Changes to a nanobody against a Sinomicrobium ferric uptake regulator

The target was a Fur family transcriptional regulator, the ferric uptake regulator from Sinomicrobium.

Target sequence: MSAAMTPVNKDIENLLRSHRLKRTSARMEILSLLLGSSHTISYNDISDALGDNFDKSTVYRTLNSFEEKGIIHAVNDGTGGIKYAVTREEGREAHVHFKCDNCSQTYCLPDTKIPNVKAPRGFVIKNSSLLINGTCKYCS

Starting nanobody, numbered sequentially along the chain: EVQLVESGGGLVQAGGSLRLFCAASGFTVKTFATAWLRQAPGKRREWVALIDIFGKLKYADSVKDRFTISRDNAKNTVSLQMNSLKPEDTAIYFCARGYNMETDLWGQGTQVTVSS

Predicted structure:
């Protein structure tokens, strides 16, 4: 019944524990927003949703910590700001995103694979990402 | 324990209205995106309406201006008001929860039948 006993809160606590982060209210609330969203969300989206409950530096520091630990990843979709999403295990090194040109929302496509590409001799691929532009099902 | 339960379906004449309800238990609807989807006989499941965690609403073109999704945080429900119903709206209607950009929870569905 309480937020601490729900399956979603248990998932968040397990996620924090598996990345060696202690539970804080800021960490719990920011991950809850990210996990509940149907699309990637920006720093401003998170900050606005949390209101005055947390100062902006706490939100920024928390997002940086999550990104540093690999809990979330940042997406630059060309809209001038950075958006975030929780990184799924099967998509950790493959970051495929879909940007809707109609509503400007950017979605993760965790089941979509980046094409196998070869780098020139002497170049080492560390990671790959793919941004697909189009019209999402909610705007079509 | 964690579940969505649809209600409010039934038989209605074309041009009529119905209101569907999606009751959540084990979690708070405010913290998740919620969608209505429908599946007509012999057809693939299609999305109908979405309300996101920020309160933004989206509708399929086929129902735009006729259907209204809303969220009642006090009752922990999401509802779908369906007006000007047409026979092609006949389907089983499901509510679904978005989690980590997937649908991770479905209701059992409620039948809506629109007679001509």
């Amino acid at each position: 019944m309480s937020a601490a006993m729900t399956p979603v809160n248990k998932d968040i606590e397990n996620l924090l524990r598996s990345h060696r982060l202690k539970r804080t209210s800021a960490r719990m609330e920011i991950l809850s927003l990210l996990l509940g969203s149907s699309h990637t969300i920006s720093y401003n989206d998170i900050s606005d949703a949390l209101g005055d409950n947390f100062d902006k530096s706490t939100v920024y520091r928390t997002l940086n910590s999550f990104e540093e630990k690999g809990i979330i990843h940042a997406v630059n979709d060309g809209t001038g700001g950075i958006k975030y999403a929780v990184t799924r295990e099967e998509g950790r090194e493959a970051h495929v995103h879909f940007k809707c040109d109609n509503c400007s929302q950017t979605y993760c496509l965790p089941d979509t694979k980046i094409p196998n590409v070869k780098a020139p001799r002497g170049f080492v691929i560390k990671n790959s990402s793919l941004l697909i532009n189009g019209t999402c099902k909610y705007c079509s | 324990e964690v579940q969505l339960v649809e209600s409010g379906g039934g038989l209605v004449q074309a041009g009529g209205s119905l209101r569907l309800f999606c009751a959540a238990s084990g979690f708070t609807v405010k913290t998740f995106a919620t969608a209505w989807l429908r599946q007509a006989p012999g057809k693939r499941r299609e999305w109908v309406a979405l309300i996101d965690i920020f309160g933004k609403l989206k509708y399929a073109d086929s129902v735009k201006d006729r259907f209204t999704i809303s969220r009642d945080n006090a009752k922990n429900t999401v509802s779908l008001q369906m007006n000007s119903l047409k026979p092609e709206d006949t389907a089983i209607y499901f509510c679904a929860r978005g989690y980590n950009m997937e649908t991770d929870l479905w209701g059992q569905g409620t039948q809506v039948t629109v007679s001509s």

All structures and effects described here came from computational prediction, and none was measured.

The first candidate, Thr34→Ile in CDR1, was predicted to enhance affinity for the target. Neither residue made a steady contact with the target, so the contacts did not explain the gain. The more hydrophobic isoleucine may have fitted better within the nanobody itself. Ile34 was carried into the parent sequence, the best design so far.

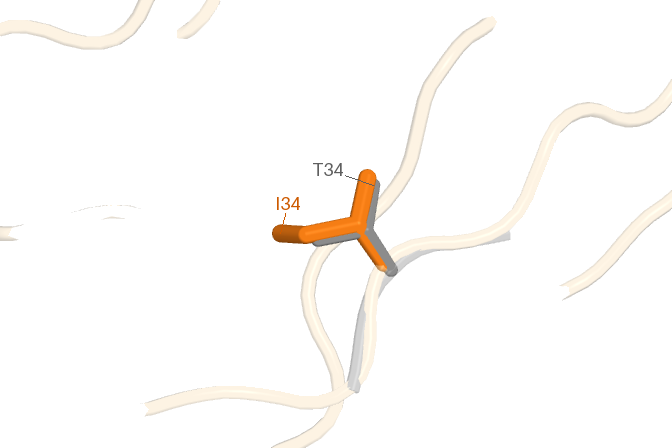
Thr34→Ile, with no target residue near enough to draw; close-ups show the old side chain in gray, the new one in orange and target residues in blue. Here and below, any dashes link polar atoms that lie close in one sampled model; the text follows the consensus of the predictions, so the two can differ.

The calculations indicated that Phe32→Tyr, also in CDR1, disfavored complex formation. Both rings packed against the target's Val8, and the binder's Asn100 even gained a backbone hydrogen bond to target Arg88. The contacts gave no clear cause, though the added hydroxyl may have been poorly accommodated at a nonpolar contact. Phe32 stayed.

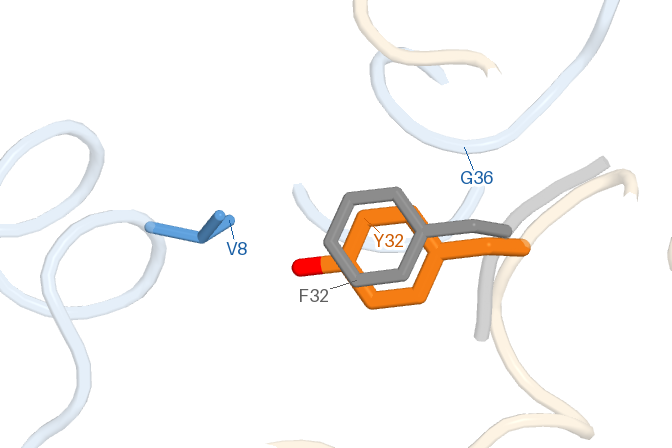
Phe32→Tyr beside target Val8 and Gly36.

In CDR2, Lys58→Asn was predicted to weaken binding greatly. The lysine had rested against target Tyr138, whereas the variant could not be placed on the target with confidence. Shortening the side chain may have removed support that this parent needed, but without a reliable structure the cause remained uncertain. The change was dropped.

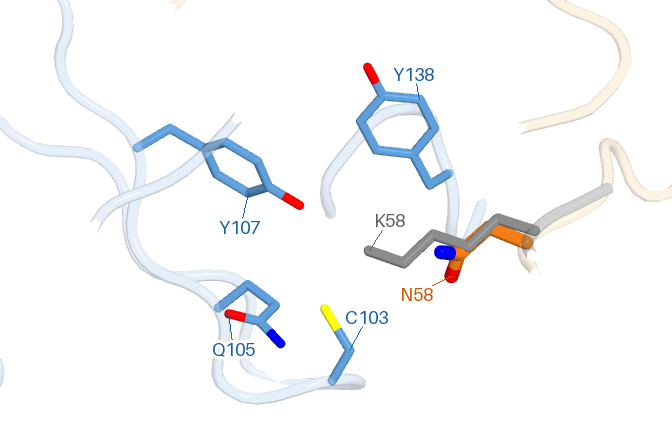
Lys58→Asn with target Cys103, Gln105, Tyr107 and Tyr138.

Phe27→Lys sharply reduced modelled binding. This CDR1 phenylalanine had no lasting contact with the target, and the lysine variant yielded no trustworthy arrangement of the complex. An aromatic residue here often supports the loop from within, so a charged replacement may have unsettled CDR1. Phe27 was retained.

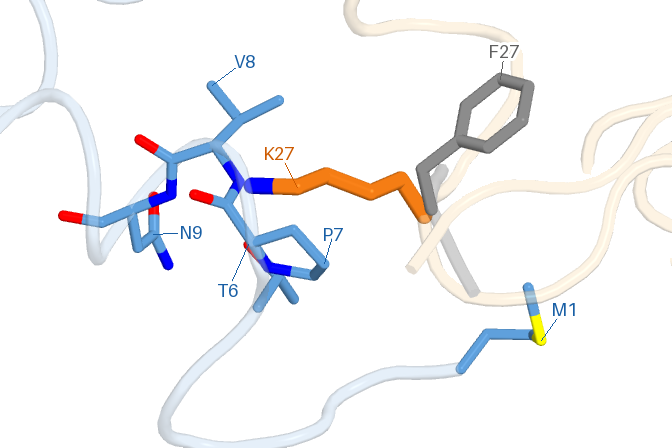
Phe27→Lys laid onto the earlier design's pose, near target Met1, Thr6, Pro7, Val8 and Asn9.

The Gly98→Leu variant in CDR3 had a much higher predicted affinity. Glycine had only grazed target Leu35 and Gly36, while leucine packed against Ser38 in the loop that follows them. The binder's Ala33 and Leu50 also came to rest on Ser38, and its Lys58 reached target Cys103. The new side chain probably filled a gap and helped neighboring residues settle around that loop. Leu98 joined the parent sequence.

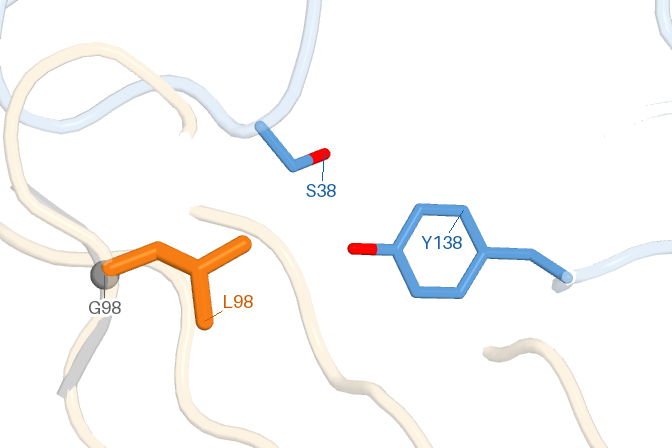
Gly98→Leu with target Ser38 and Tyr138.

According to the calculations, Ile53→Tyr in CDR2 strongly disfavored the complex. Isoleucine had covered target Leu33, Gly36 and Ser37, where a helix runs into a loop, and tyrosine kept only Leu33. Binder Leu98 also lost Ser38, and Lys58 lost Cys103. The long, flat ring was probably too bulky for this spot and disturbed the surrounding fit. It was not kept.

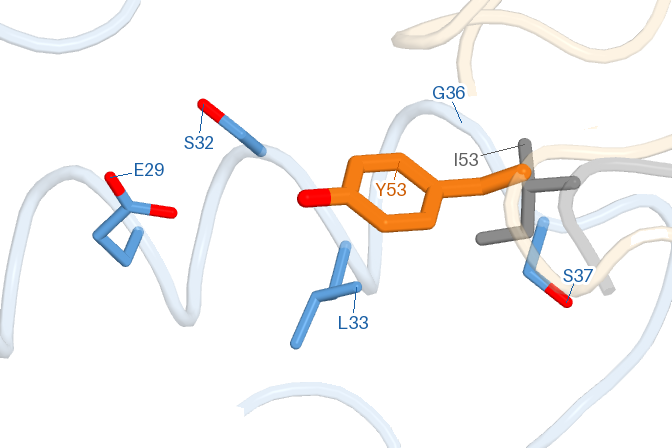
Ile53→Tyr with target Glu29, Ser32, Leu33, Gly36 and Ser37.

The CDR2 change Lys58→Asn, now made in the parent containing Leu98, left predicted binding about as it was. Here lysine packed against target Cys103 and Tyr138 and hydrogen-bonded to Tyr107, while asparagine held only Tyr138. Since the same change had been so costly before, the packing added with Leu98 may have made the complex less dependent on this position. The parent kept Lys58.

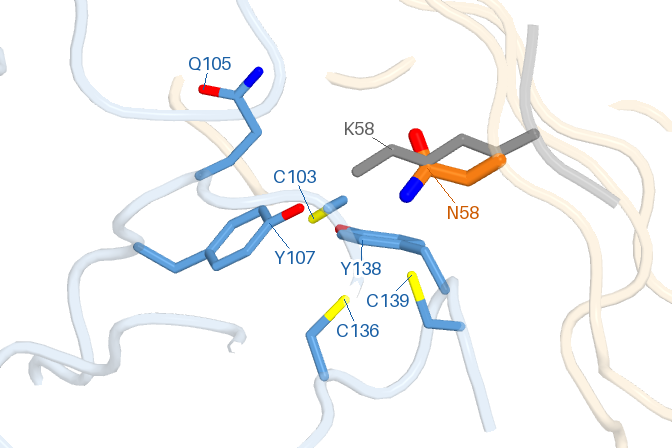
Lys58→Asn with target Cys103, Gln105, Tyr107, Cys136, Tyr138 and Cys139.

Ile53→Thr weakened computed binding. The smaller, more polar threonine only brushed target Leu33, Gly36 and Ser37, all of which isoleucine had packed against, and binder Leu50 came away from Ser38. Together with the tyrosine result, this suggested that the site suited a medium-sized aliphatic side chain. Ile53 remained.

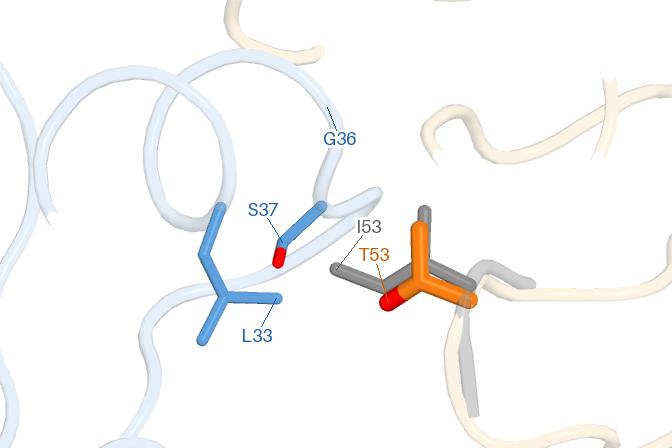
Ile53→Thr with target Leu33, Gly36 and Ser37.

At the base of CDR3, Arg97→Ser was modelled as affinity-neutral. Arginine had made only glancing contact with target Val8, and serine had no steady partner. Binder Lys58 lost its hydrogen bond to Tyr107 and Tyr99 lost its packing on Val8, with no evident cost. The parent sequence was unchanged.

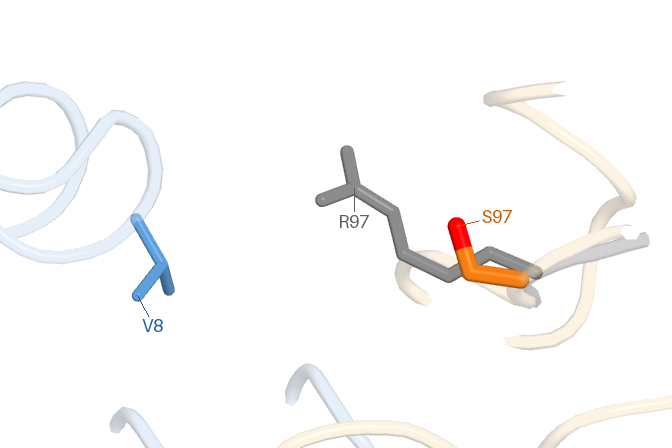
Arg97→Ser near target Val8.

The calculations indicated that Arg97→Lys was likewise neutral toward complex formation. Lysine preserved the positive charge but made no steady target contact, and the same two interactions of binder Lys58 and Tyr99 disappeared. With serine and lysine behaving alike, neither length nor charge seemed important here. Arg97 was left in place.

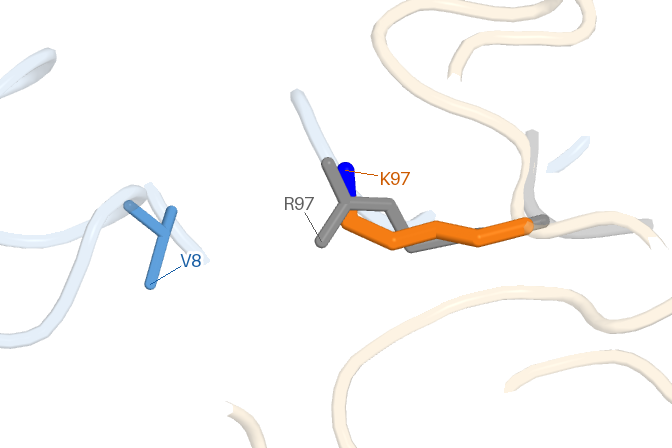
Arg97→Lys near target Val8.

In the binder's CDR2, Asp52→Ser was predicted to weaken binding. Aspartate had lightly touched target Ser38 and His39, serine made no steady contact, and binder Leu50 lost its packing on Ser38. The aspartate may have helped hold CDR2 against this loop, though its slight contacts did not establish that. Asp52 stayed.

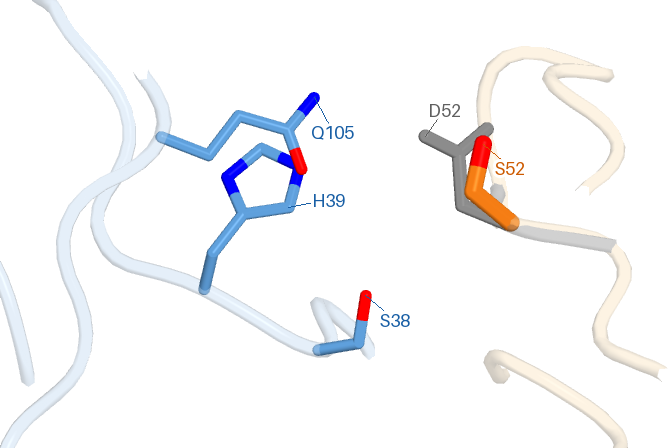
Asp52→Ser with target Ser38, His39 and Gln105.

Leu98→Thr lowered predicted affinity. Threonine still packed against target Ser38, but binder Leu50 no longer did, and framework Asp61 lost its packing on target Ser140. As with glycine, a smaller residue apparently filled this space less well than leucine, and touching Ser38 was not enough. Leu98 was retained.

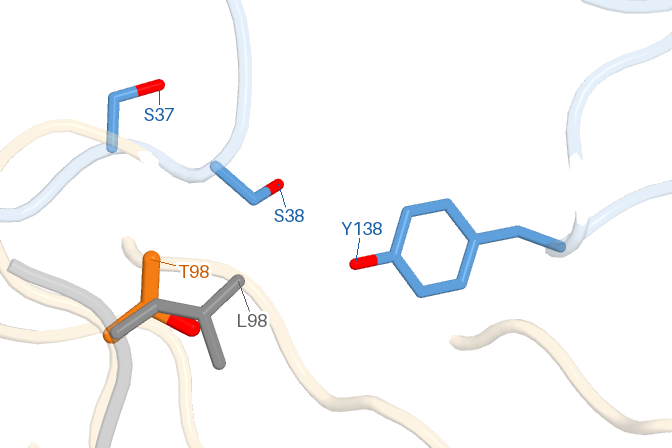
Leu98→Thr with target Ser37, Ser38 and Tyr138.

The Gly26→Trp variant in CDR1 was computed to have about the same affinity as its parent. Both residues merely skimmed target Thr6 and Pro7. The large indole found no new surface to pack against, probably because the position lay at the edge of the interface. The change was not adopted.

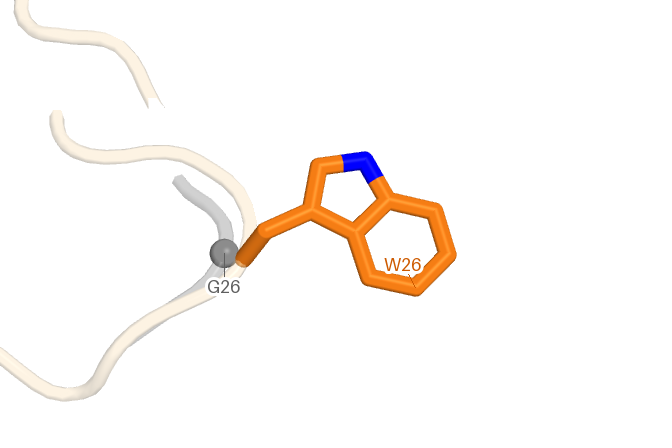
Gly26→Trp, with no target residue close enough to be drawn.

The calculations showed Met101→Gln in CDR3 favoring complex formation. Methionine had packed against target Ser38, His39, Thr40, Tyr107 and Cys108. Glutamine gave up Thr40 and Tyr107, kept the others and formed a hydrogen bond to the backbone of Cys108, which lies in a strand. An amide of similar reach can satisfy a backbone polar group, and that plausibly outweighed the lost packing. Gln101 entered the parent sequence.

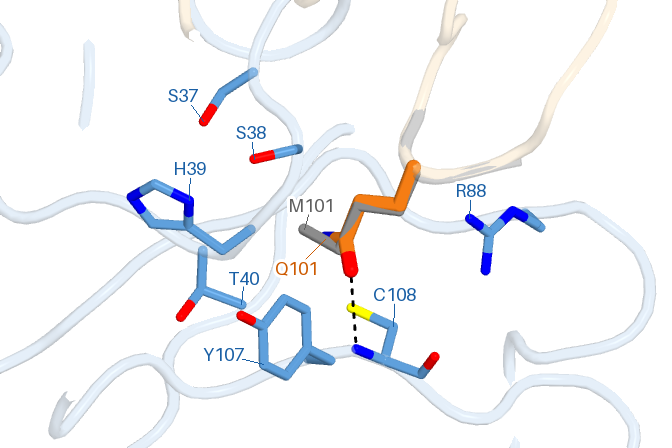
Met101→Gln with target Ser37, Ser38, His39, Thr40, Arg88, Tyr107 and Cys108.

Back in CDR1, Phe32→Leu left modelled binding essentially unchanged. Leucine preserved the packing on target Val8 and added Gly36. Set beside the tyrosine result, this suggested that a nonpolar side chain mattered more than an aromatic ring. Phe32 was kept.

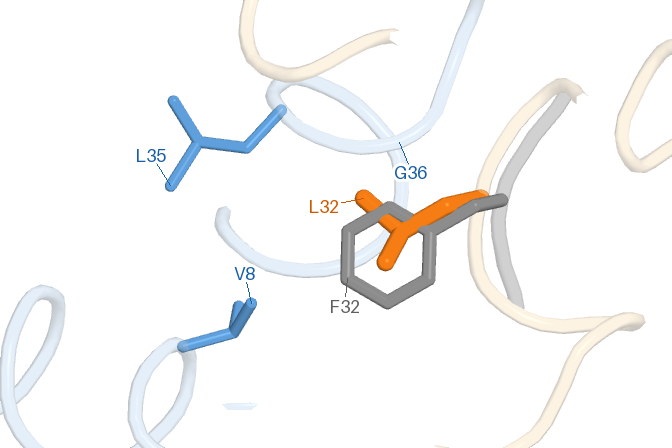
Phe32→Leu with target Val8, Leu35 and Gly36.

Glu102→Ser in CDR3 had no appreciable effect on predicted binding. Glutamate had formed a salt bridge with target Arg88 in the starting design, but in this parent it packed against Arg88 and lay near the like-charged target Asp111. Serine made no steady contact, and binder Phe54 lost its packing on target Asp45. Relief of charge repulsion may have offset the lost contacts. Glu102 remained.

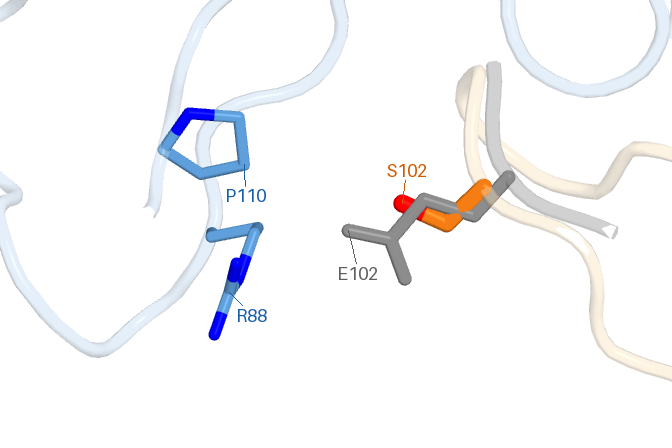
Glu102→Ser with target Arg88 and Pro110.

The best design overall combined Thr34→Ile, Gly98→Leu and Met101→Gln. It was predicted to bind far better than the starting nanobody, with a confidently modelled interface.

Final sequence: EVQLVESGGGLVQAGGSLRLFCAASGFTVKTFAIAWLRQAPGKRREWVALIDIFGKLKYADSVKDRFTISRDNAKNTVSLQMNSLKPEDTAIYFCARLYNQETDLWGQGTQVTVSS

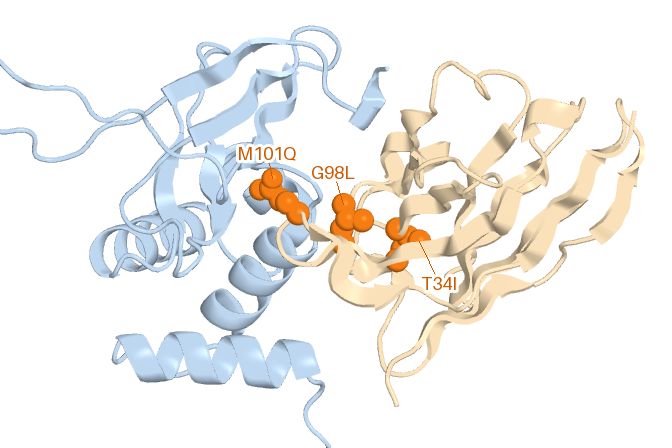
The final complex, with the target in pale blue, the binder in pale orange and the side chains that differ from the start as orange spheres.

The predictions favored a binder that fitted closely around the target's stretch from Leu33 to His39. That meant leucine at binder position 98 against Ser38, isoleucine at 53 over Leu33, Gly36 and Ser37, and glutamine at 101 to hydrogen-bond with the Cys108 backbone. They also favored phenylalanine or leucine at 32 against Val8, along with Phe27, Ile34 and Asp52, whose roles were probably indirect.

Other binder residues contributed to the modelled interface but were never varied. Ala33 and Asn100 made backbone hydrogen bonds to target Gly36 and Leu35, respectively, and Tyr99 hydrogen-bonded to Asp11. Phe54 lay against target Ile41, Asp45 and Ala49, while Trp47, Leu50 and Asp61 met the target's C-terminal end.

The predictions argued against tyrosine at binder positions 32 and 53, threonine at 53, glycine or threonine at 98, serine at 52 and lysine at 27. Lysine was the safer choice at 58, since asparagine was tolerated only in the parent containing Leu98. Positions 26, 97 and 102 accepted the changes tried without predicted gain or loss.